Interviewer: The target is 6-carboxy-5,6,7,8-tetrahydropterin synthase from Hyphomonadaceae, with this sequence: MTSQTTRPEPASGSTAPSLSGRTFEVSRAGHFEAAHHLAPKDPNHPYGQLHGHSFRVEIAVSGVVKEGEDWVADFAILGDVLANVTGILDHSYLNEIPGLELPTLERICVWIADRVLPDLPRLTRVSVSRPSLSETCTLRLGES

The starting binder is a nanobody, numbered sequentially along its chain: EVQLVESGGGLVQAGGSLRLSCVASGITVSTAHLAWYRQPPGNERDWVATIVLEIIAYADSVKGRFTVSRDNAKNTLYLQMNSLEPEDTATYYCWDQANDIWGQGTLVTVSS

Backbone model:
């Protein structure tokens, strides 16, 4: 009868260094479909007409990994929060949502941040894109 | 070099009010992502409120009773606490997200 005193170590990423003191940003993205209308002063401005778009939303939290921990945030929680916010926006006419009466990408970012912060106090970034137009607006919260 | 210094805590009767201050140095309060947390005796730190840009968010337990504000000229964050209850007894901390820096805390005791 032989007791194994050593076993092969996995050949993975070598020694696992401490993550303590390092700052990470973690993020998730989702999407929603919505219509909107902007009313620029120039009546010929292409944004002056009702448009339907696919939107991509990304939210990110940032922080320092605490001693003895291996992550900044739980991706499932990010996903749940994101699904809640995109669920409100999805299949909507944005102009009729309170706070989005003039739904520029900038205002959509702020609207999302306001609803996400209670659940994710470490939120540091909200990005909203119209991929078909290659347009992105990013709201940065607390970055210098 | 970043420092946060809380003050304004003390003993107050239930139903009373206090205003806490957090004086910052090494960061600019007007653009920083700042929060208030509290730690009741023998318990973990609980989130109270966050301010970043024009966005302010509150924990459900303090909504309608607490108000966050700032004075950019004094580089100071405030927490106005009204209608205080014994459950609000805690050490209150301000927190800077970017540097993960906490103040030393200020004790609030609410007596019945």
């Amino acid at each position: 009868m032989t007791s194994q005193t050593t076993r092969p170590e996995p050949a993975s990423g070598s020694t696992a260094p401490s993550l303590s003191g390092r700052t990470f940003e973690v993020s998730r993205a989702g999407h929603f479909e919505a219509a909107h209308h902007l009313a620029p002063k120039d009546p010929n401005h292409p944004y002056g007409q009702l448009h339907g778009h696919s939107f991509r939303v990304e939210i990110a939290v940032s922080g320092v990994v605490k001693e003895g921990e291996d992550w900044v945030a739980d991706f499932a929680i990010l996903g749940d929060v994101l699904a809640n916010v995109t669920g409100i926006l999805d299949h909507s006419y944005l102009n009729e949502i309170p706070g989005l009466e003039l739904p520029t990408l900038e205002r959509i970012c702020v609207w999302i941040a306001d609803r996400v912060l209670p659940d994710l106090p470490r939120l540091t970034r909200v990005s909203v894109s119209r991929p078909s137009l290659s347009e992105t607006c990013t709201l940065r919260l607390g970055e210098s | 070099e970043v420092q946060l210094v809380e003050s304004g805590g003390g003993l107050v009767q239930a139903g009373g009010s206090l205003r806490l201050s957090c004086v910052a140095s090494g960061i600019t309060v007007s653009t920083a992502h700042l929060a208030w947390y509290r730690q009741p005796p023998g318990n973990e730190r609980d989130w109270v409120a966050t301010i970043v840009l024009e966005i302010i968010a509150y924990a459900d337990s303090v909504k309608g009773r607490f108000t966050v504000s700032r004075d950019n000229a004094k580089n100071t964050l405030y927490l106005q606490m009204n209608s205080l209850e014994p459950e609000d007894t805690a050490t209150y901390y301000c927190w800077d997200q970017a540097n993960d820096i906490w103040g030393q805390g200020t004790l609030v005791t609410v007596s019945s």

Designer: Every structure and binding effect here is computed, not measured.

Interviewer: Take H to L at position 33, in the binder's CDR1. Is predicted binding stronger or weaker?

Designer: Much weaker. H33 hydrogen-bonds to the backbone of target P121 and L123 and rests against R122 and G142. Leucine's side chain cannot make those bonds, which may be why the variant has no reliable pose.

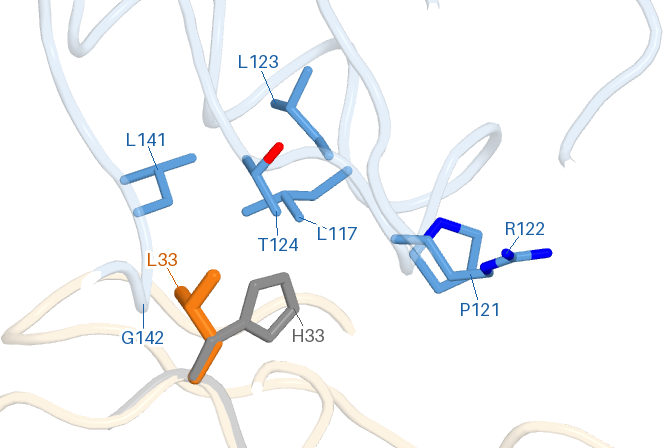
H to L at binder position 33, overlaid on the earlier pose near P121, R122 and L123, with the old side chain gray, the new orange and target residues blue. These views use one predicted model apiece and draw its polar contacts as dashes; the text follows the consensus of the predictions, so the two can differ.

Interviewer: Are V to L at position 52 and A to G at position 57, both in CDR2, worth making?

Designer: Probably not; binding is predicted to fall sharply. V52 lies against target L141, and A57 against P118. Leucine adds bulk, while glycine removes a methyl group and loosens the backbone. Either could explain why the placement becomes uncertain.

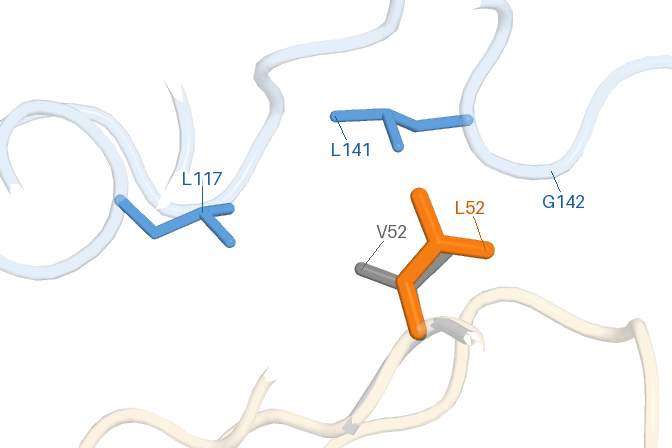
V to L at position 52, overlaid on the earlier pose near target L117 and L141.

Interviewer: Is modelled binding lower or higher after I to L at position 55, in CDR2?

Designer: Higher, so this becomes the baseline. Isoleucine touches target V110, D114 and L117. Leucine keeps D114 and trades the others for A113 and L141, while binder T50 picks up L117. The two side chains are the same size, so branching farther from the backbone presumably fits this helix better.

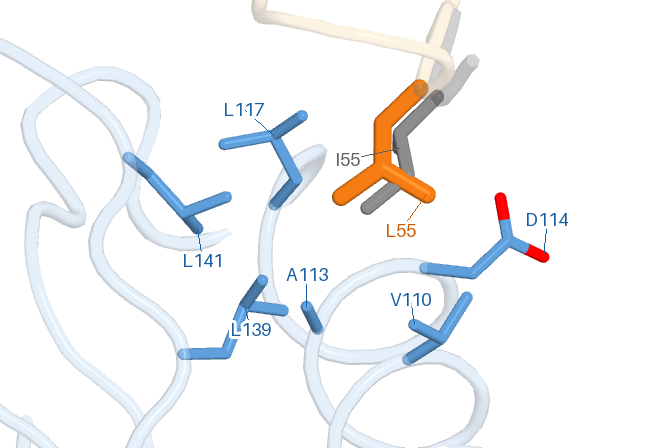
I to L at position 55, with target V110, A113, D114, L117 and L141.

Interviewer: Do A to S at position 32, in CDR1, and D to M at position 100, in CDR3, improve binding?

Designer: Yes, predicted binding goes up, and both carry forward. A32 has no steady contact, and serine only grazes target G142. D100 touches just V64, whereas methionine spreads across T23, S62, G63 and V64. Binder Q97 gains target R122, though L55 loses L141. A flexible, uncharged chain plausibly suits those strands, but neither change is tested alone.

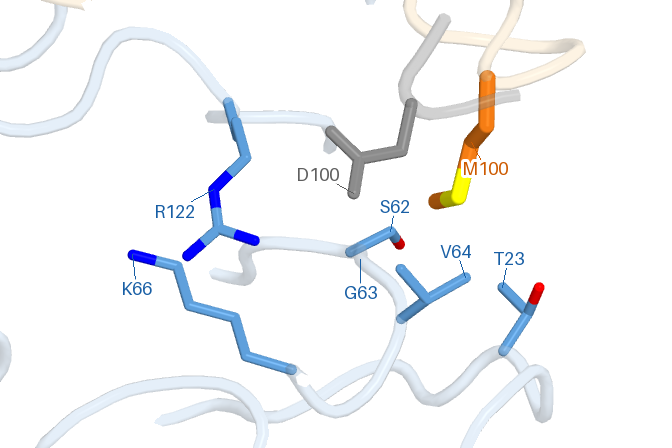
D to M at position 100, with target T23, S62, G63 and V64.

Interviewer: What is the expected outcome of Q to G at position 97, in CDR3?

Designer: Probably greatly diminished binding. In the baseline, Q97 hydrogen-bonds to the backbone of target S62 and leans on R122. Glycine has no side chain for either job, a likely reason no convincing pose emerges.

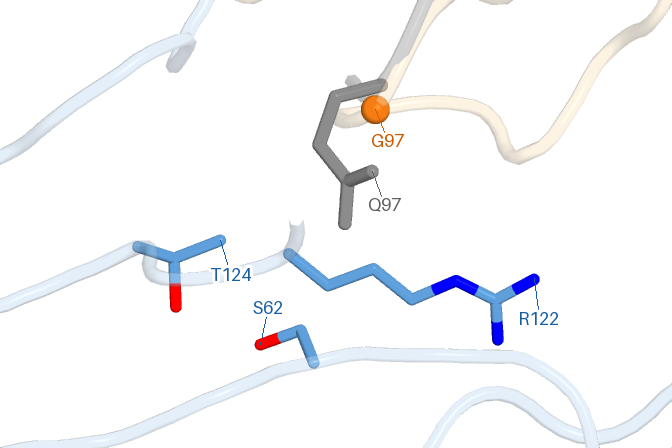
Q to G at position 97, with target S62, R122 and T124.

Interviewer: How does a variant with T to V at position 50, in CDR2, and Q to W at position 97 compare with the baseline?

Designer: Far behind in the predictions, with an uncertain pose. T50 sits against target L117, and valine swaps its hydroxyl for a methyl. Tryptophan puts a large, rigid ring where glutamine reaches the S62 backbone. This pair alone cannot show which matters more.

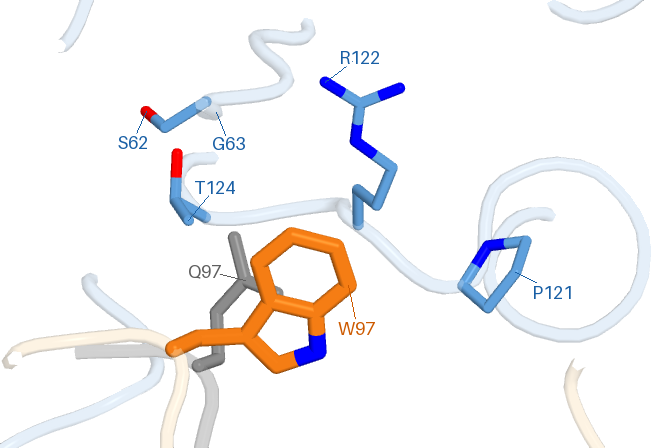
Q to W at position 97, with target S62, R122 and T124.

Interviewer: Pair V to L at position 52 with L to I at position 55. Stronger or weaker?

Designer: Much weaker, as computed, and with no dependable placement. The changes alter the side chains meeting target L141 and the helix at A113 and D114. Both stay hydrophobic, so I suspect shape. Position 55 also reverts to its earlier, less favored residue.

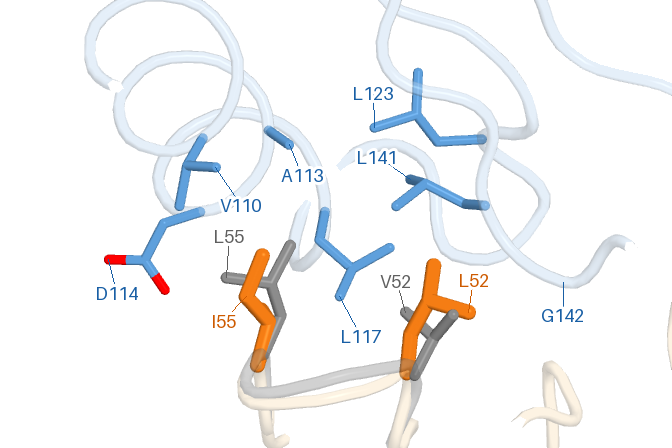
V to L at position 52 and L to I at position 55, overlaid on the earlier pose near target A113, D114 and L141.

Interviewer: Is T to N at position 50 worthwhile?

Designer: Probably not; a large loss is predicted. Asparagine gives up target L117 to touch P121 and hydrogen-bond to its backbone, while binder H33 loses R122. The new bond apparently does not repay the lost packing against a nonpolar side chain.

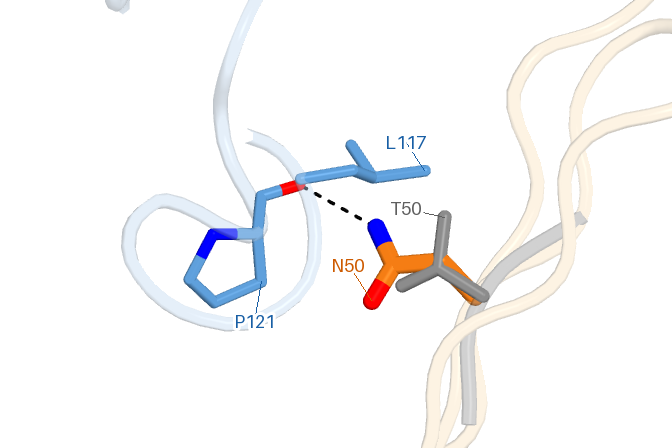
T to N at position 50, with target L117 and P121.

Interviewer: And after T to V at position 50 by itself, is binding lower or higher?

Designer: Lower in the prediction, though less drastically. Valine keeps target L117 and adds P121, and binder H33 gains a hydrogen bond to the L141 backbone, so the contacts don't explain the loss. The milder drop suggests that tryptophan at 97 added to the damage in the earlier pair.

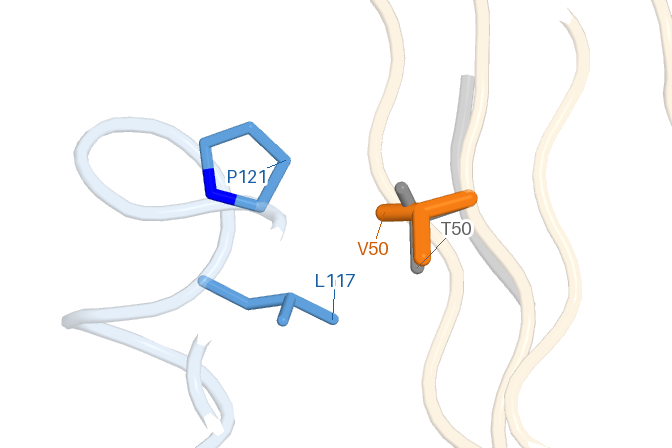
T to V at position 50, with target L117 and P121.

Interviewer: Do S to L at position 32 and V to A at position 52 make it bind better?

Designer: No, it is predicted to bind far worse, with no settled pose. S32 only brushes target G142, and leucine might crowd that loop. Alanine might fall short of L141, which valine reaches. I can't separate the two effects.

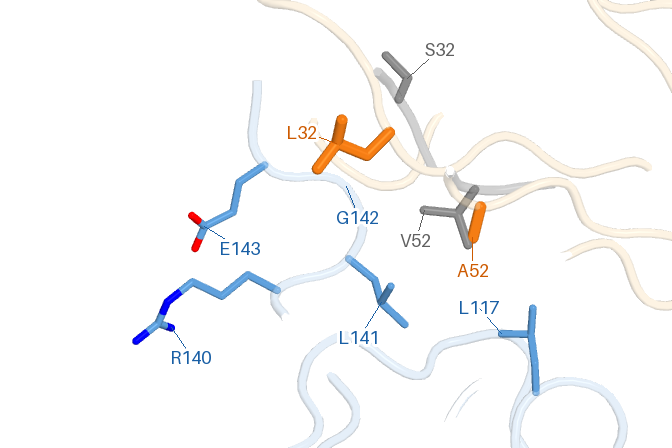
S to L at position 32 and V to A at position 52, overlaid on the earlier pose near target L141 and G142.

Interviewer: What should we expect from H to Y at position 33?

Designer: Probably much poorer binding. Tyrosine keeps the hydrogen bonds to the backbone of target P121 and L123, but its packing shifts from R122 to L123, L141 and G142. Binder Q97 loses R122 too. Hydrogen bonding alone seems insufficient here, and the larger ring may disturb the fit around that arginine.

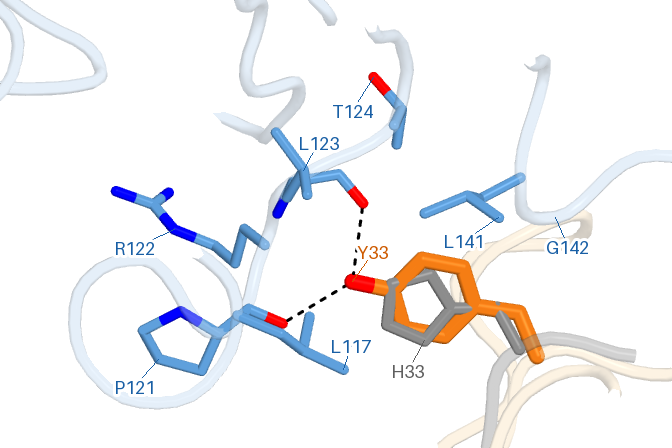
H to Y at position 33, with target P121, R122, L123, L141 and G142.

Interviewer: Where do A to M at position 57 and M to Y at position 100 leave us against the baseline?

Designer: Well behind on predicted binding, and the pose is doubtful. A57 now nestles against target L117 and P118, perhaps with little room for methionine. Tyrosine's stiff ring may not follow the surface from T23 to V64 as M100 does. Either could be responsible.

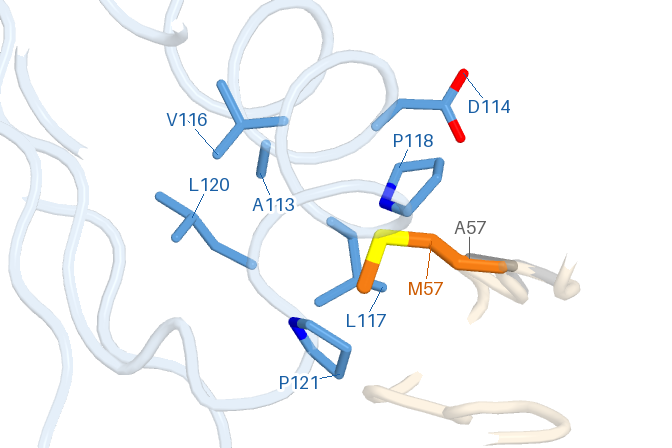
A to M at position 57, overlaid on the earlier pose near target L117 and P118.

Interviewer: Stronger or weaker for V to I at position 52?

Designer: Much weaker, by prediction. Isoleucine adds just one carbon to the valine touching target L141, yet the variant cannot be placed reliably. This change stands alone and suggests a tight size limit, consistent with both variants carrying leucine there.

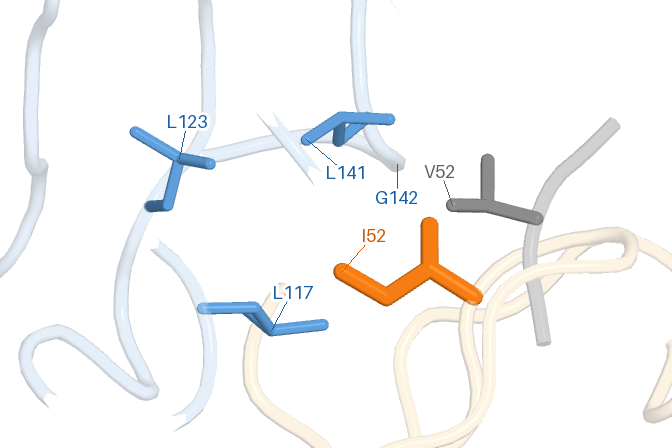
V to I at position 52, with target L117, L123 and L141.

Interviewer: Is it worth combining T to S at position 50 with L to I at position 55?

Designer: Probably not; computed binding drops steeply. Serine lacks threonine's methyl and only skims target L117 and P121. Isoleucine keeps A113 and D114 and reaches L117, while binder H33 loses R122. Thinner packing at 50 may contribute, but isoleucine at 55 has already proved the less favored shape.

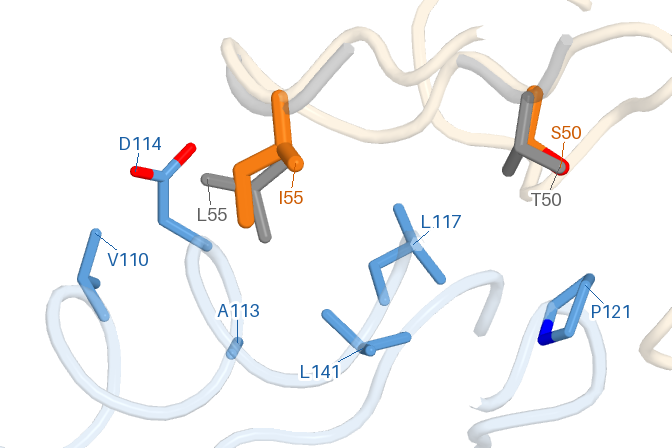
T to S at position 50 and L to I at position 55, with target A113, D114, L117 and P121.

Interviewer: Does binding end up lower or higher with A to Y at position 57 and Q to H at position 97?

Designer: Far lower in the model, without a trustworthy pose. Tyrosine puts a large ring where alanine meets target L117 and P118. Histidine is polar, but may not reach the S62 backbone as glutamine does. The two explanations remain entangled.

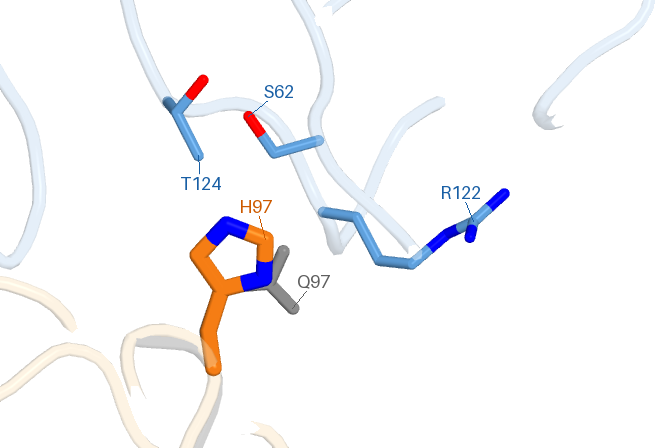
Q to H at position 97, overlaid on the earlier pose near target S62, R122 and T124.

Interviewer: Do I to T at position 56, in CDR2, and A to M at position 98, in CDR3, help binding?

Designer: Yes, predicted binding rises, and both join the baseline. Position 56 has no steady contact before or after. A98 just grazes target G142, whereas methionine lies against T124, G142 and E143. Binder T31 now touches E143 and hydrogen-bonds to it, including backbone to backbone, although H33 loses R122. Methionine may help settle the target's tail against CDR1, but threonine could contribute indirectly.

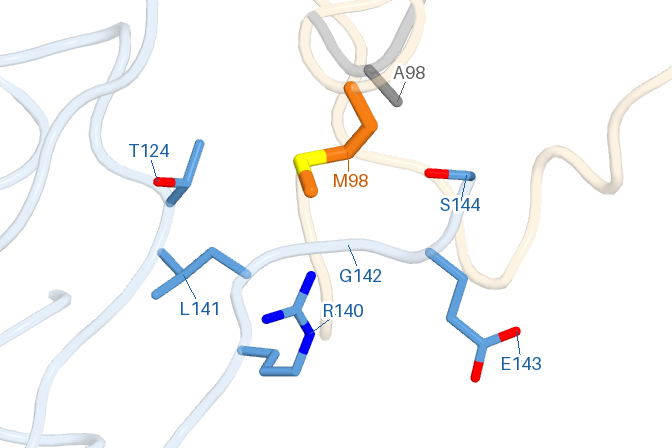
A to M at position 98, with target T124, G142 and E143.

Interviewer: What is expected from H to K at position 33 with Q to L at position 97?

Designer: Probably a severe loss of binding, and no clear pose. H33 now hydrogen-bonds to the backbone of target P121, L123 and L141, and Q97 to that of S62 and R122. Lysine brings a flexible, positive chain near R122, while leucine lacks glutamine's amide. Either could unravel this network.

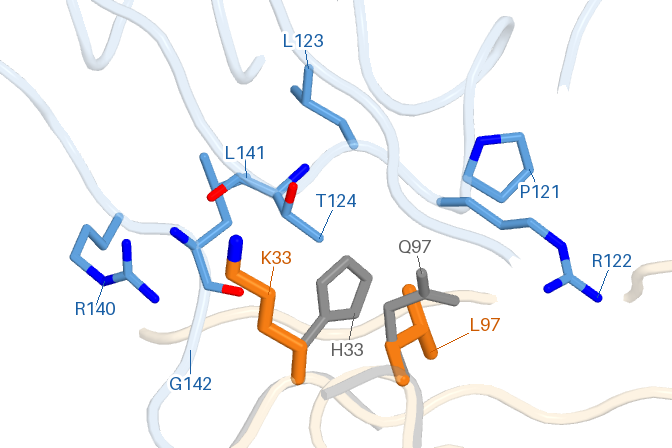
H to K at position 33 and Q to L at position 97, overlaid on the earlier pose near target P121, R122 and L123.

Interviewer: How do S to I at position 32 and L to Y at position 55 stack up against the baseline?

Designer: Far behind, as modelled, with the placement in doubt. S32 lightly touches target G142 and E143, and L55 fits against A113 and D114. Both replacements are bulkier, so crowding at either site is plausible.

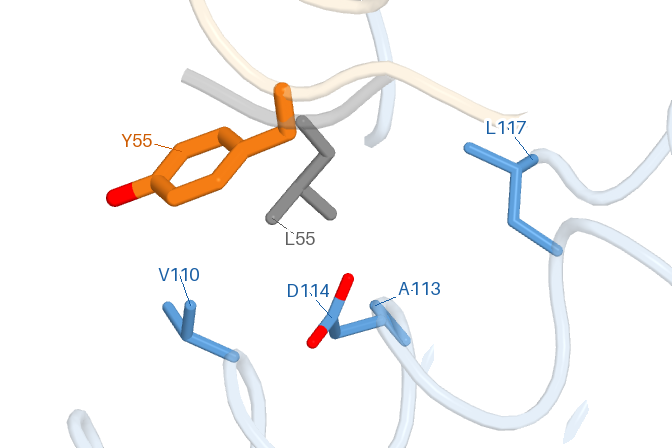
L to Y at position 55, overlaid on the earlier pose near target A113, D114 and L117.

Interviewer: Which design comes out best overall?

Designer: The one carrying S32, L55, T56, M98 and M100. Its interface is confidently modelled, and its predicted binding is far better than the starting design's. Its sequence is: EVQLVESGGGLVQAGGSLRLSCVASGITVSTSHLAWYRQPPGNERDWVATIVLELTAYADSVKGRFTVSRDNAKNTLYLQMNSLEPEDTATYYCWDQMNMIWGQGTLVTVSS

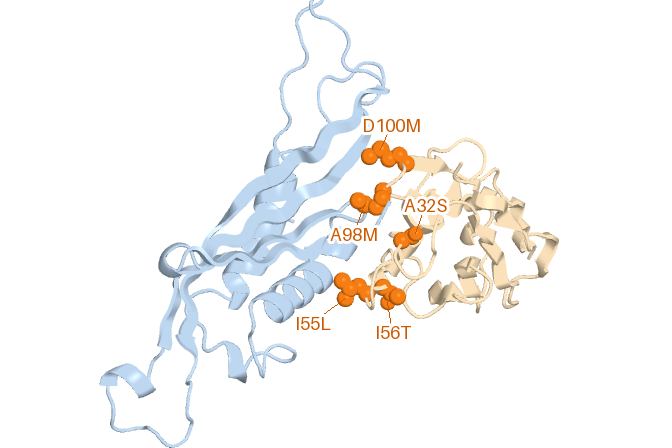
The final complex, with the target pale blue, the binder pale orange and side chains that differ from the start as orange spheres.

Interviewer: So what does this target want from a binder?

Designer: The predictions favor histidine at 33 and glutamine at 97, hydrogen-bonding to the target's backbone around P121 to L123, L141 and S62. Along the helix and L141, they favor closely fitted side chains: threonine at 50, valine at 52, leucine at 55 and alanine at 57. Binder W47 on target P118 and P121, and W95 on R122, also carry the interface, though neither is varied.

In CDR3, the predictions favor flexible methionines at 98, against T124 and the tail, and at 100, against T23, S62 and G63, with the caveat that each arrives with a second change. Binder T31 adds hydrogen bonds to target E143.

They argue against replacing H33 or Q97, enlarging V52 or substituting T50. Bulky residues at 32 and 57, and tyrosine at 55 or 100, also look unfavorable, though that evidence comes only from paired changes.